User: A lone tryptophan sits in the helical part of a site on a cystatin domain-containing protein from Burkholderiaceae. How does this antibody Fv meet that site?

Target: MKRALFALALAAPGVCVAKLPAGLPCPSWPTNIAEVALKNAKIVDIADLDESKTQAQPIAIQQIGKDLYRQVYSITFHSKSGKTFHVITVNNASSEECSMSDVTVYQASKIPE

Starting Fv: VH: EVQLVQSGAEVKKPGESLKISCKGSGYTFTHHKIGWVRQMPGKGLEWMGDIEPELDYATYSEKFKVQVTISADKSISTAYLQWSSLKASDTAMYYCARIKDIRDSLGKYYLDYWGQGTLVTVSS VL: DIVMTQTPLSLSVTPGQPASISCRSSQSLVDSNGNNYLHWYLQKPGQSPQLLIYKASNRFSGVPDRFSGSGSGTDFTLKISRVEAEDVGVYYCSQGSTRLTTFGQGTKVEIK

Structure prediction before any mutation:
């Protein structure tokens, strides 16, 4: 019996060349919040991260107002020891502001089969 | 209109403690970091550190790491800079500034709005 | 740390004449997409600093078009096409990256 259950599907492949409005992806603020959220949850100290390896990939962006967009990022953090930490963030942004809402942070993990 | 309003000038003696404030208005306070900048009399600008106010997470430049404490109270949209024991060499103007993250980057920013400054004078 | 070096450190200008300020960084400030992470601030006498130019060449809101920025990589220039009395003050170049901001030494601009 196959269990097609989930969490990893949130890291959907970047094959969707969805029409992102020009200049709208803004990963910087959700990444700042996610990093501190991992530290506060005692998952990893920020000093132990190699921030040069941080990757933020847009999963979805949806226009929800005249200059207001809901964005979903898949963010991968890398420790200096080689561990990885995966989060999904949801927040709103505009063409001028990377931060138009609170950032919701979800820790992502593969569910064991 | 974005504004950063700092607490008033302080005249102190060496060894005294001090906490100065920076209140943000005209934007959602917890959506931007706040930086602190020192300017000694007749000198240039020096970066002290910043605060991420949503999660109350401060970072410091190495020069100031053990000299000051940076904090925030998001319930009143206020950032703080604090000394436990002032020295005469702490006499300076102190500015807060709002950090604007640059789109399409990770970790790049500029300072788009500044407070009016708080003059701290420490003399015996 | 990235060192920012400004020249000249002081400049006297006849009103209506152009002025030019140079900034050099000890490390490249351009990314692979051509974005230059160099910013300019003006501190007028008795005032706090204010943002003039961000990302080398973009004027901040309300900044007159007589101010322009240029340059790439390690060498940057701020130009004032016609200096006015209200332009006096100290100009700083700066970069902000990964919890660290560094400033140039400042260039004091005065009217003759």
């Amino acid at each position: 019996m196959k269990r097609a259950l989930f969490a990893l599907a949130l890291a959907a492949p970047g094959v969707c060349v969805a029409k992102l409005p020009a200049g709208l992806p803004c990963p910087s603020w959700p990444t700042n919040i996610a990093e501190v959220a991992l530290k506060n949850a005692k998952i990893v100290d920020i000093a132990d991260l190699d921030e040069s390896k941080t990757q933020a990939q847009p999963i979805a962006i949806q226009q929800i107002g005249k200059d207001l967009y809901r964005q979903v990022y898949s963010i991968t953090f890398h420790s200096k020891s080689g561990k990885t930490f995966h989060v999904i963030t949801v927040n709103n942004a505009s063409s001028e502001e990377c931060s138009m809402s609170d950032v919701t942070v979800y820790q992502a993990s593969k569910i064991p089969e | 209109e974005v504004q950063l309003v700092q607490s008033g000038a302080e005249v102190k003696k060496p060894g005294e403690s001090l906490k100065i404030s920076c209140k943000g208005s005209g934007y959602t306070f917890t959506h931007h970091k706040i930086g602190w900048v020192r300017q000694m009399p007749g000198k240039g600008l020096e970066w002290m550190g910043d605060i991420e106010p949503e999660l109350d997470y401060a970072t410091y430049s190495e020069k100031f790491k053990v000299q000051v404490t940076i904090s925030a109270d998001k319930s009143i949209s206020t950032a703080y800079l604090q000394w436990s024991s002032l020295k005469a060499s702490d006499t300076a103007m102190y500015y807060c500034a709002r950090i604007k993250d640059i789109r399409d980057s990770l970790g790049k920013y500029y300072l788009d709005y500044w407070g009016q400054g708080t003059l701290v004078t420490v003399s015996s | 740390d990235i060192v920012m070096t400004q020249t000249p450190l002081s400049l006297s200008v006849t009103p209506g004449q152009p002025a030019s300020i140079s900034c050099r960084s000890s490390q490249s400030l351009v990314d692979s997409n051509g974005n230059n992470y160099l910013h300019w601030y003006l501190q007028k006498p008795g005032q706090s600093p204010q943002l003039l130019i961000y990302k080398a060449s973009n004027r901040f809101s309300g900044v007159p078009d007589r101010f322009s920025g240029s340059g790439s990589g390690t060498d940057f220039t701020l130009k004032i096409s016609r200096v006015e009395a209200e332009d006096v003050g100290v100009y700083y170049c700066s970069q902000g990256s990964t919890r660290l901001t560094t400033f140039g030494q400042g260039t004091k601009v005065e009217i003759k």

Advisor: All structures and binding changes here are computed from predicted interfaces, not measured. Antibody residues carry H: or L: for heavy or light chain, target residues have no prefix, and numbering is sequential along each chain.

CDR-H1 lies along the loop from E97 to D102, while CDR-H2 covers the helix around I33 and V36. CDR-H3 reaches both the G23 to S28 and S94 to C98 stretches.

User: Is H:E52L an improvement over the starting design?

Advisor: Yes, a predicted improvement, and it becomes the incumbent. The glutamate touches only I33, whereas leucine lies against W29, I33 and V36. This nonpolar patch probably suits a hydrocarbon better than a carboxylate, which is costly to strip of water.

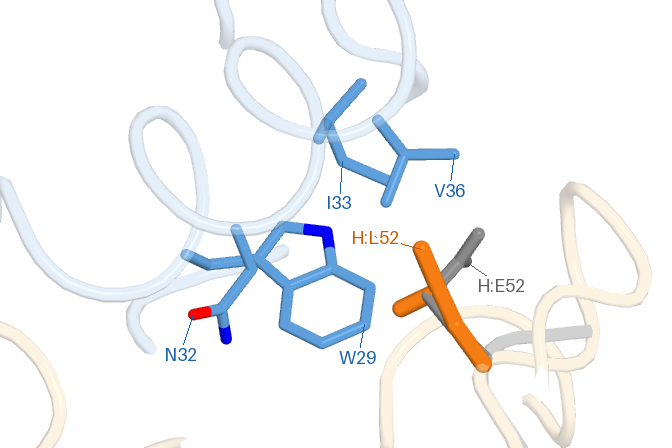
H:E52L, with the old side chain gray, the new one orange and target residues W29, N32, I33 and V36 blue. Only one of the repeated predictions is pictured each time, with dashes for its possible hydrogen bonds; the text counts only contacts that most of the models share.

User: Tell me whether adding H:H31Y and H:I102V gains or loses affinity.

Advisor: It gains predicted affinity, and both substitutions carry forward. Tyrosine keeps histidine's contact with S99, M100 and S101 but drops its hydrogen bonds to S99. Either residue at H:102 only grazes S28. The broader ring may cover the loop better, though neither change is tested alone.

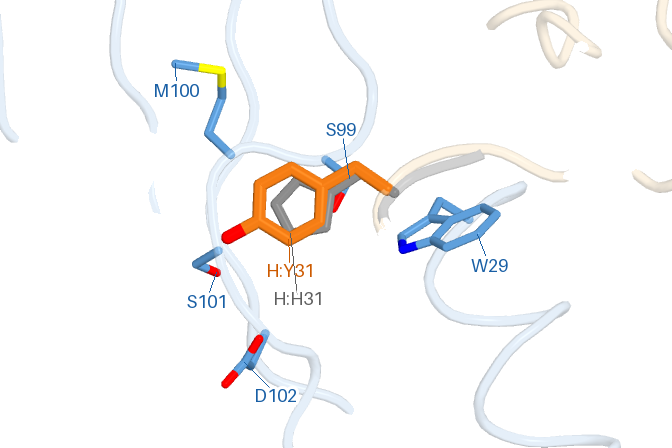
H:H31Y beside W29 and S99 through D102.

User: Does H:R98G with H:R103Y give better affinity than the incumbent has?

Advisor: No, far poorer predicted affinity, with no reliable binding pose. In the incumbent, H:R103 hydrogen-bonds to the backbone of G23, L24 and S94, while H:R98 hardly reaches E97. Tyrosine may fit badly, or glycine may loosen the base of CDR-H3.

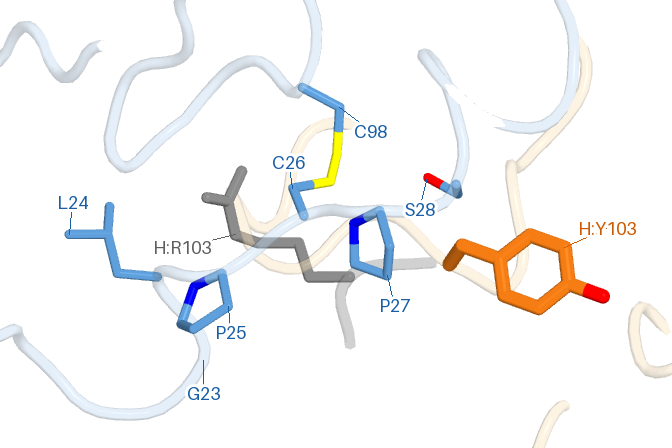
H:R103Y laid onto the earlier design's pose, near G23 through S28 and C98.

User: Is H:L55V an improvement?

Advisor: No, it's a predicted step backward. Leucine touches both I33 and V36, but valine reaches only V36. The shorter side chain apparently cannot span this face of the helix.

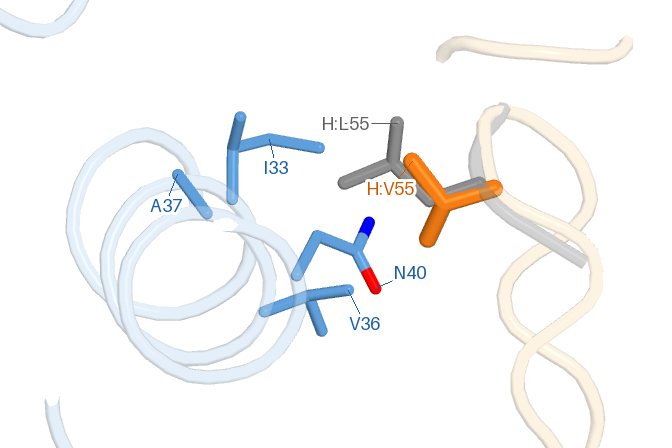
H:L55V beside I33, V36, A37 and N40.

User: Does H:Y31F with H:L106I gain or lose affinity?

Advisor: Neither; modelled affinity is essentially unchanged, so the incumbent stays. Phenylalanine covers S99 through S101 as tyrosine does, suggesting that the hydroxyl adds little in this design. Isoleucine loses P27 but retains T31 and T54 through A56, and H:S105 gains a backbone hydrogen bond with S28.

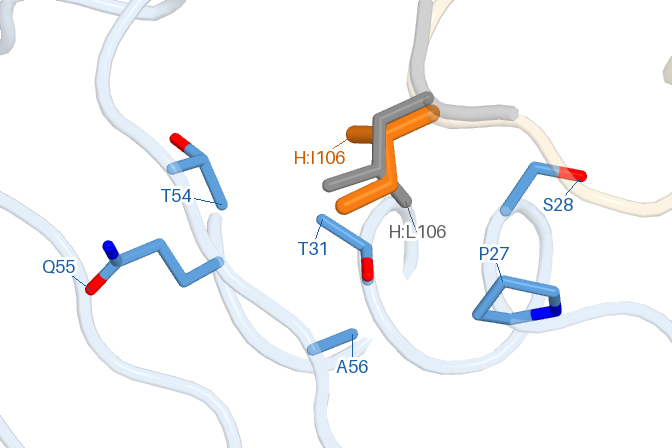
H:L106I near P27, T31 and T54 through A56.

User: Does H:D101V give better affinity?

Advisor: No, about equal in the prediction, and it is not kept. Aspartate touches S28 and hydrogen-bonds to N32. Valine gives up that bond and rests against S28, W29 and C98, so added packing may offset the lost polar contact.

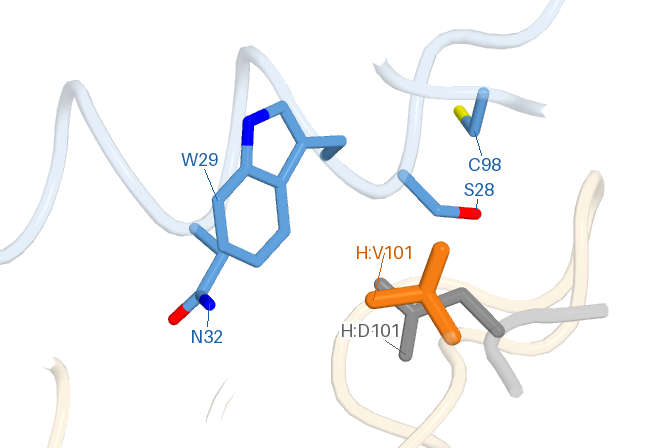
H:D101V among S28, W29, N32 and C98.

User: Is H:L55Y with H:R103L an improvement over the incumbent?

Advisor: Yes, a computed improvement, making this the new incumbent. Tyrosine adds A37 to the I33 and V36 contacts. At H:103, arginine's hydrogen bonds to the target backbone disappear; leucine sits against G23, C26 and E96, with its own backbone bonding to S28. Elsewhere, H:Y31 gains hydrogen bonds to S99 and D102. Wider helix coverage and less buried charge could both help, but this round cannot separate them.

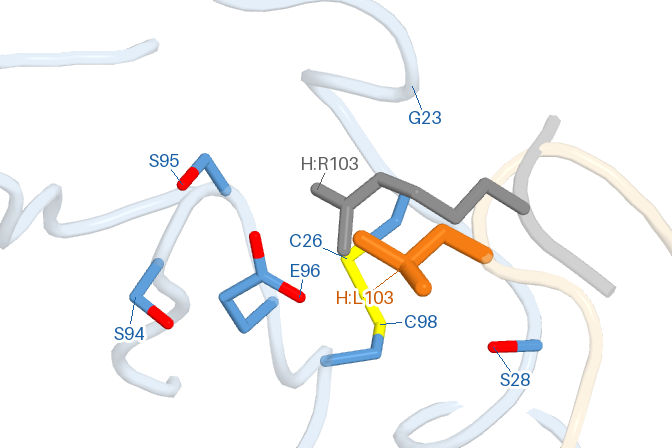
H:R103L near G23, C26, S28, E96 and C98.

User: Tell me whether H:L52W with H:D104L gains or loses affinity.

Advisor: It loses a great deal of predicted affinity, and the antibody can no longer be placed with confidence. H:L52 already meets W29, I33 and V36, so tryptophan may overcrowd that spot. Replacing H:D104, which touches G23, could also disturb CDR-H3.

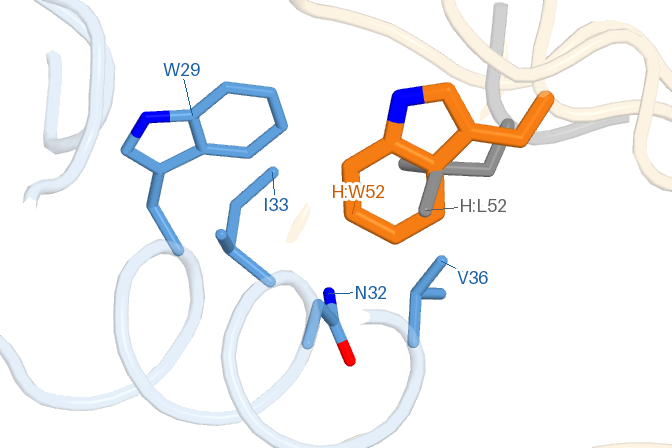
H:L52W beside W29, N32, I33 and V36.

User: Does H:Y57W with H:L106T give better affinity?

Advisor: No, poorer modelled affinity. Tryptophan reaches the same V36, K39 and I46 as tyrosine, while threonine keeps P27 and T31 but loses T54. H:Y31 also slips off M100. Either the bulkier ring or the smaller, more polar threonine could be responsible.

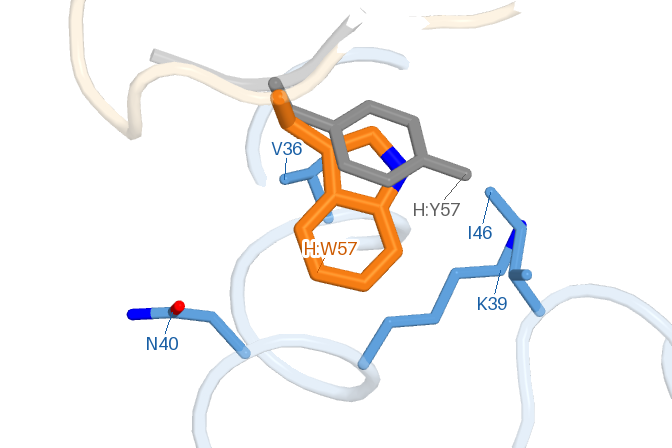
H:Y57W beside V36, K39, N40 and I46.

User: Is H:Y31S with H:H32I an improvement?

Advisor: No, it's a large predicted step backward, leaving no trustworthy pose. The incumbent's H:Y31 lies along S99 through D102, and H:H32 hydrogen-bonds to E97. Serine has little surface and isoleucine's side chain cannot hydrogen-bond, so together they plausibly undo CDR-H1's hold on this loop.

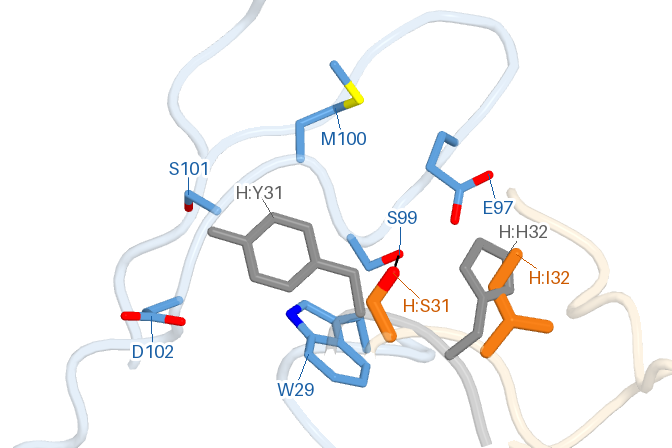
H:Y31S and H:H32I near W29, E97 and S99 through D102.

User: Does H:L103W gain or lose affinity?

Advisor: It loses affinity in the prediction. Tryptophan keeps leucine's neighbors G23, C26 and E96 and adds E97 and C98. However, the backbone bond to S28 goes, as does the contact between H:D104 and G23. The large ring may displace the loop even while touching more of the target.

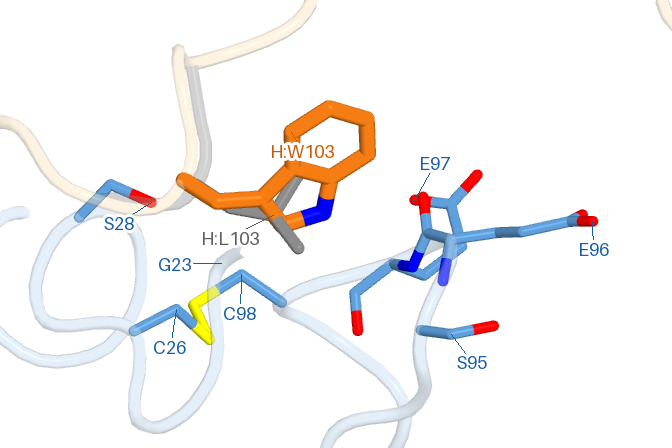
H:L103W near G23, C26, S28 and S95 through C98.

User: Does H:Y31H with H:L52V give better affinity than the incumbent has?

Advisor: No, much poorer computed affinity. Valine loses leucine's contact with W29 and only brushes I33 and V36. Histidine still hydrogen-bonds to the loop but no longer rests against M100 or D102. An underfilled hydrophobic patch is a likely contributor, although the two effects are entangled.

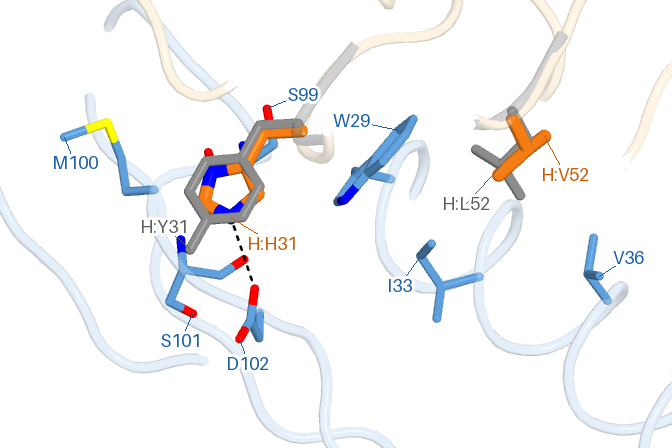
H:Y31H and H:L52V with W29, I33, V36 and S99 through D102.

User: Is restoring two starting residues, through H:Y31H and H:L103R, an improvement?

Advisor: No, it's a modelled step backward. Arginine regains its bonds to the G23, L24 and S94 backbone, but the S28 bond and the salt bridge from H:R98 to E97 vanish. Histidine again covers less of the loop. The recovered hydrogen bonds seem insufficient to repay these losses.

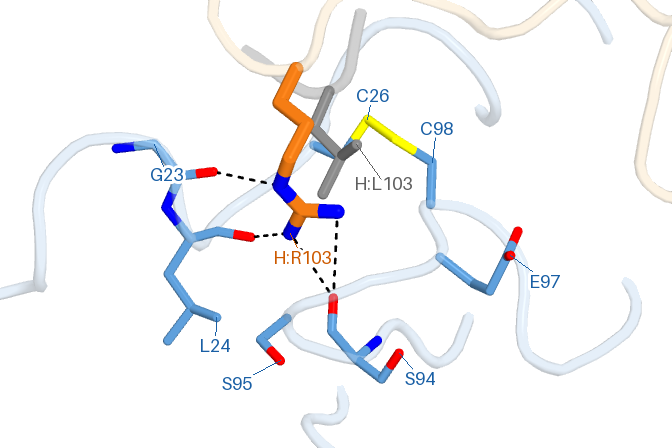
H:L103R near G23, L24, C26, S94 and E97.

User: Tell me whether H:Y55F gains or loses affinity.

Advisor: Neither; expected affinity is about the same, and tyrosine stays. Phenylalanine holds I33 and V36 while losing A37. This suggests that the ring does the useful work, with little owed to the hydroxyl or the A37 contact.

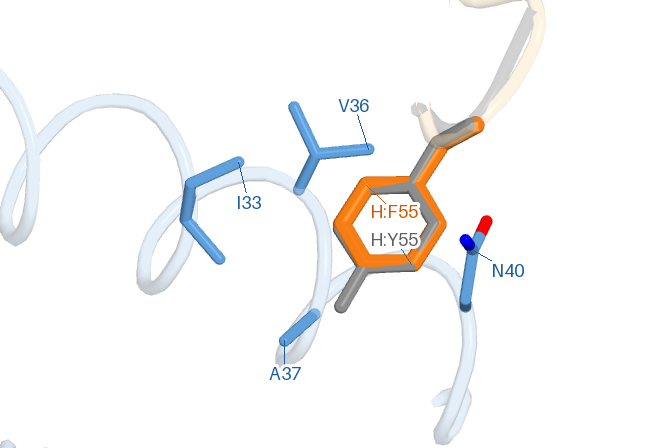
H:Y55F beside I33, V36, A37 and N40.

User: Does H:Y55H with H:K100Y give better affinity?

Advisor: No, poorer predicted affinity. Histidine keeps V36 and hydrogen-bonds to N40 but abandons I33 and A37. Tyrosine at H:100 preserves the bond to the E96 backbone but cannot replace lysine's salt bridge to E97. Both reduced nonpolar coverage and lost charge pairing may matter.

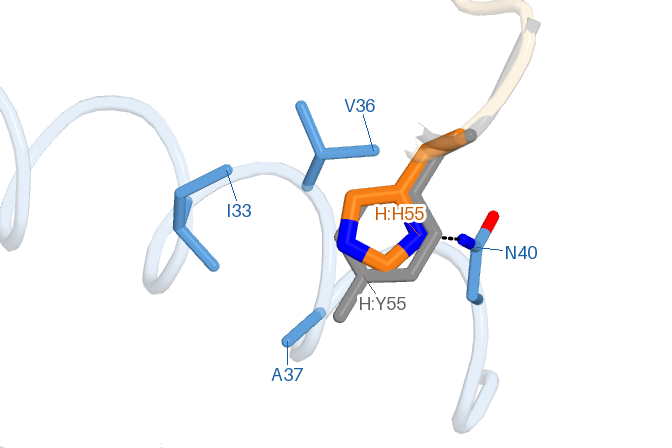
H:Y55H beside I33, V36, A37 and N40.

User: Is H:Y31H with H:Y55L an improvement?

Advisor: No, the prediction is a step backward. Histidine keeps S99 and S101 but loses M100 and D102, and leucine touches only V36 where tyrosine also reaches I33 and A37. Coverage shrinks on both loop and helix, which probably explains the decline.

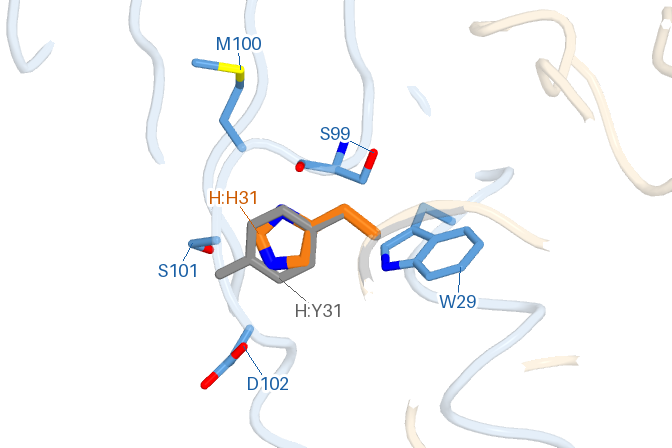
H:Y31H beside W29 and S99 through D102.

User: Does H:T30F with H:S105F gain or lose affinity?

Advisor: It loses computed affinity. Both positions stay peripheral, with H:30 skimming W29, and now D102, and H:105 skimming P27 and S28. The backbone bond to S28 shifts from H:L103 to H:V102, but the contacts don't clearly explain the loss.

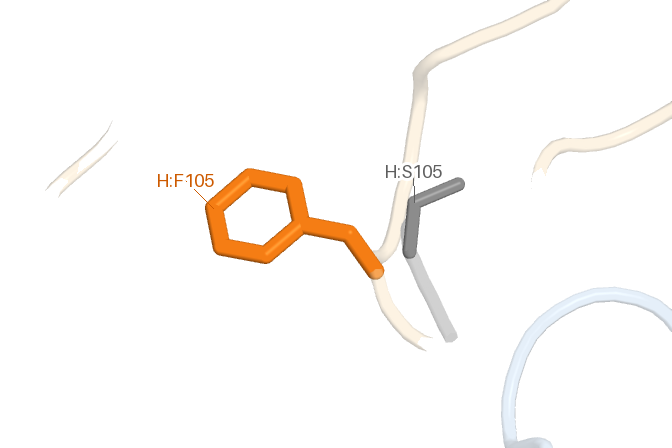
H:S105F, with no target residue close enough to be drawn.

User: Which design comes out best overall?

Advisor: The incumbent from round seven, carrying H:H31Y, H:E52L, H:L55Y, H:I102V and H:R103L. It is predicted to bind far better than the starting Fv, and its interface is modelled with confidence.

Its sequence: VH: EVQLVQSGAEVKKPGESLKISCKGSGYTFTYHKIGWVRQMPGKGLEWMGDILPEYDYATYSEKFKVQVTISADKSISTAYLQWSSLKASDTAMYYCARIKDVLDSLGKYYLDYWGQGTLVTVSS VL: DIVMTQTPLSLSVTPGQPASISCRSSQSLVDSNGNNYLHWYLQKPGQSPQLLIYKASNRFSGVPDRFSGSGSGTDFTLKISRVEAEDVGVYYCSQGSTRLTTFGQGTKVEIK

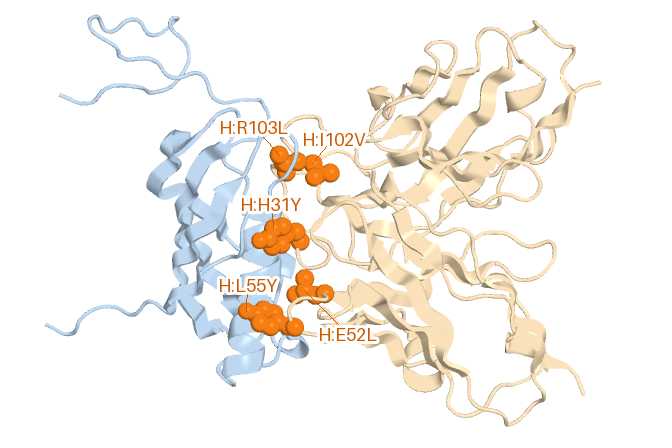
The whole final complex, with the target pale blue, the binder pale orange and side chains that differ from the start as orange spheres.

User: What does this target want from a binder?

Advisor: The predictions favor well-sized nonpolar side chains on the helix: leucine at H:52 against W29, I33 and V36, and tyrosine or phenylalanine at H:55, with H:Y57 alongside. On the loops, they favor a six-membered aromatic ring at H:31 along S99 through D102, and leucine at H:103 near G23 and C26.

The favored design also keeps polar partners for acidic residues. H:H32, H:R98 and H:K100 surround E97, and L:R99 pairs with E51, though none is tested alone. H:101 appears to accept either aspartate or valine.

Single substitutions argue against glutamate at H:52, valine at H:55 and tryptophan at H:103. Paired ones argue, less specifically, against shrinking or enlarging H:L52, removing E97's partners and adding rings at the rim. Overall, the predictions favor side chains that fill each patch without crowding it, even at the cost of some hydrogen bonds.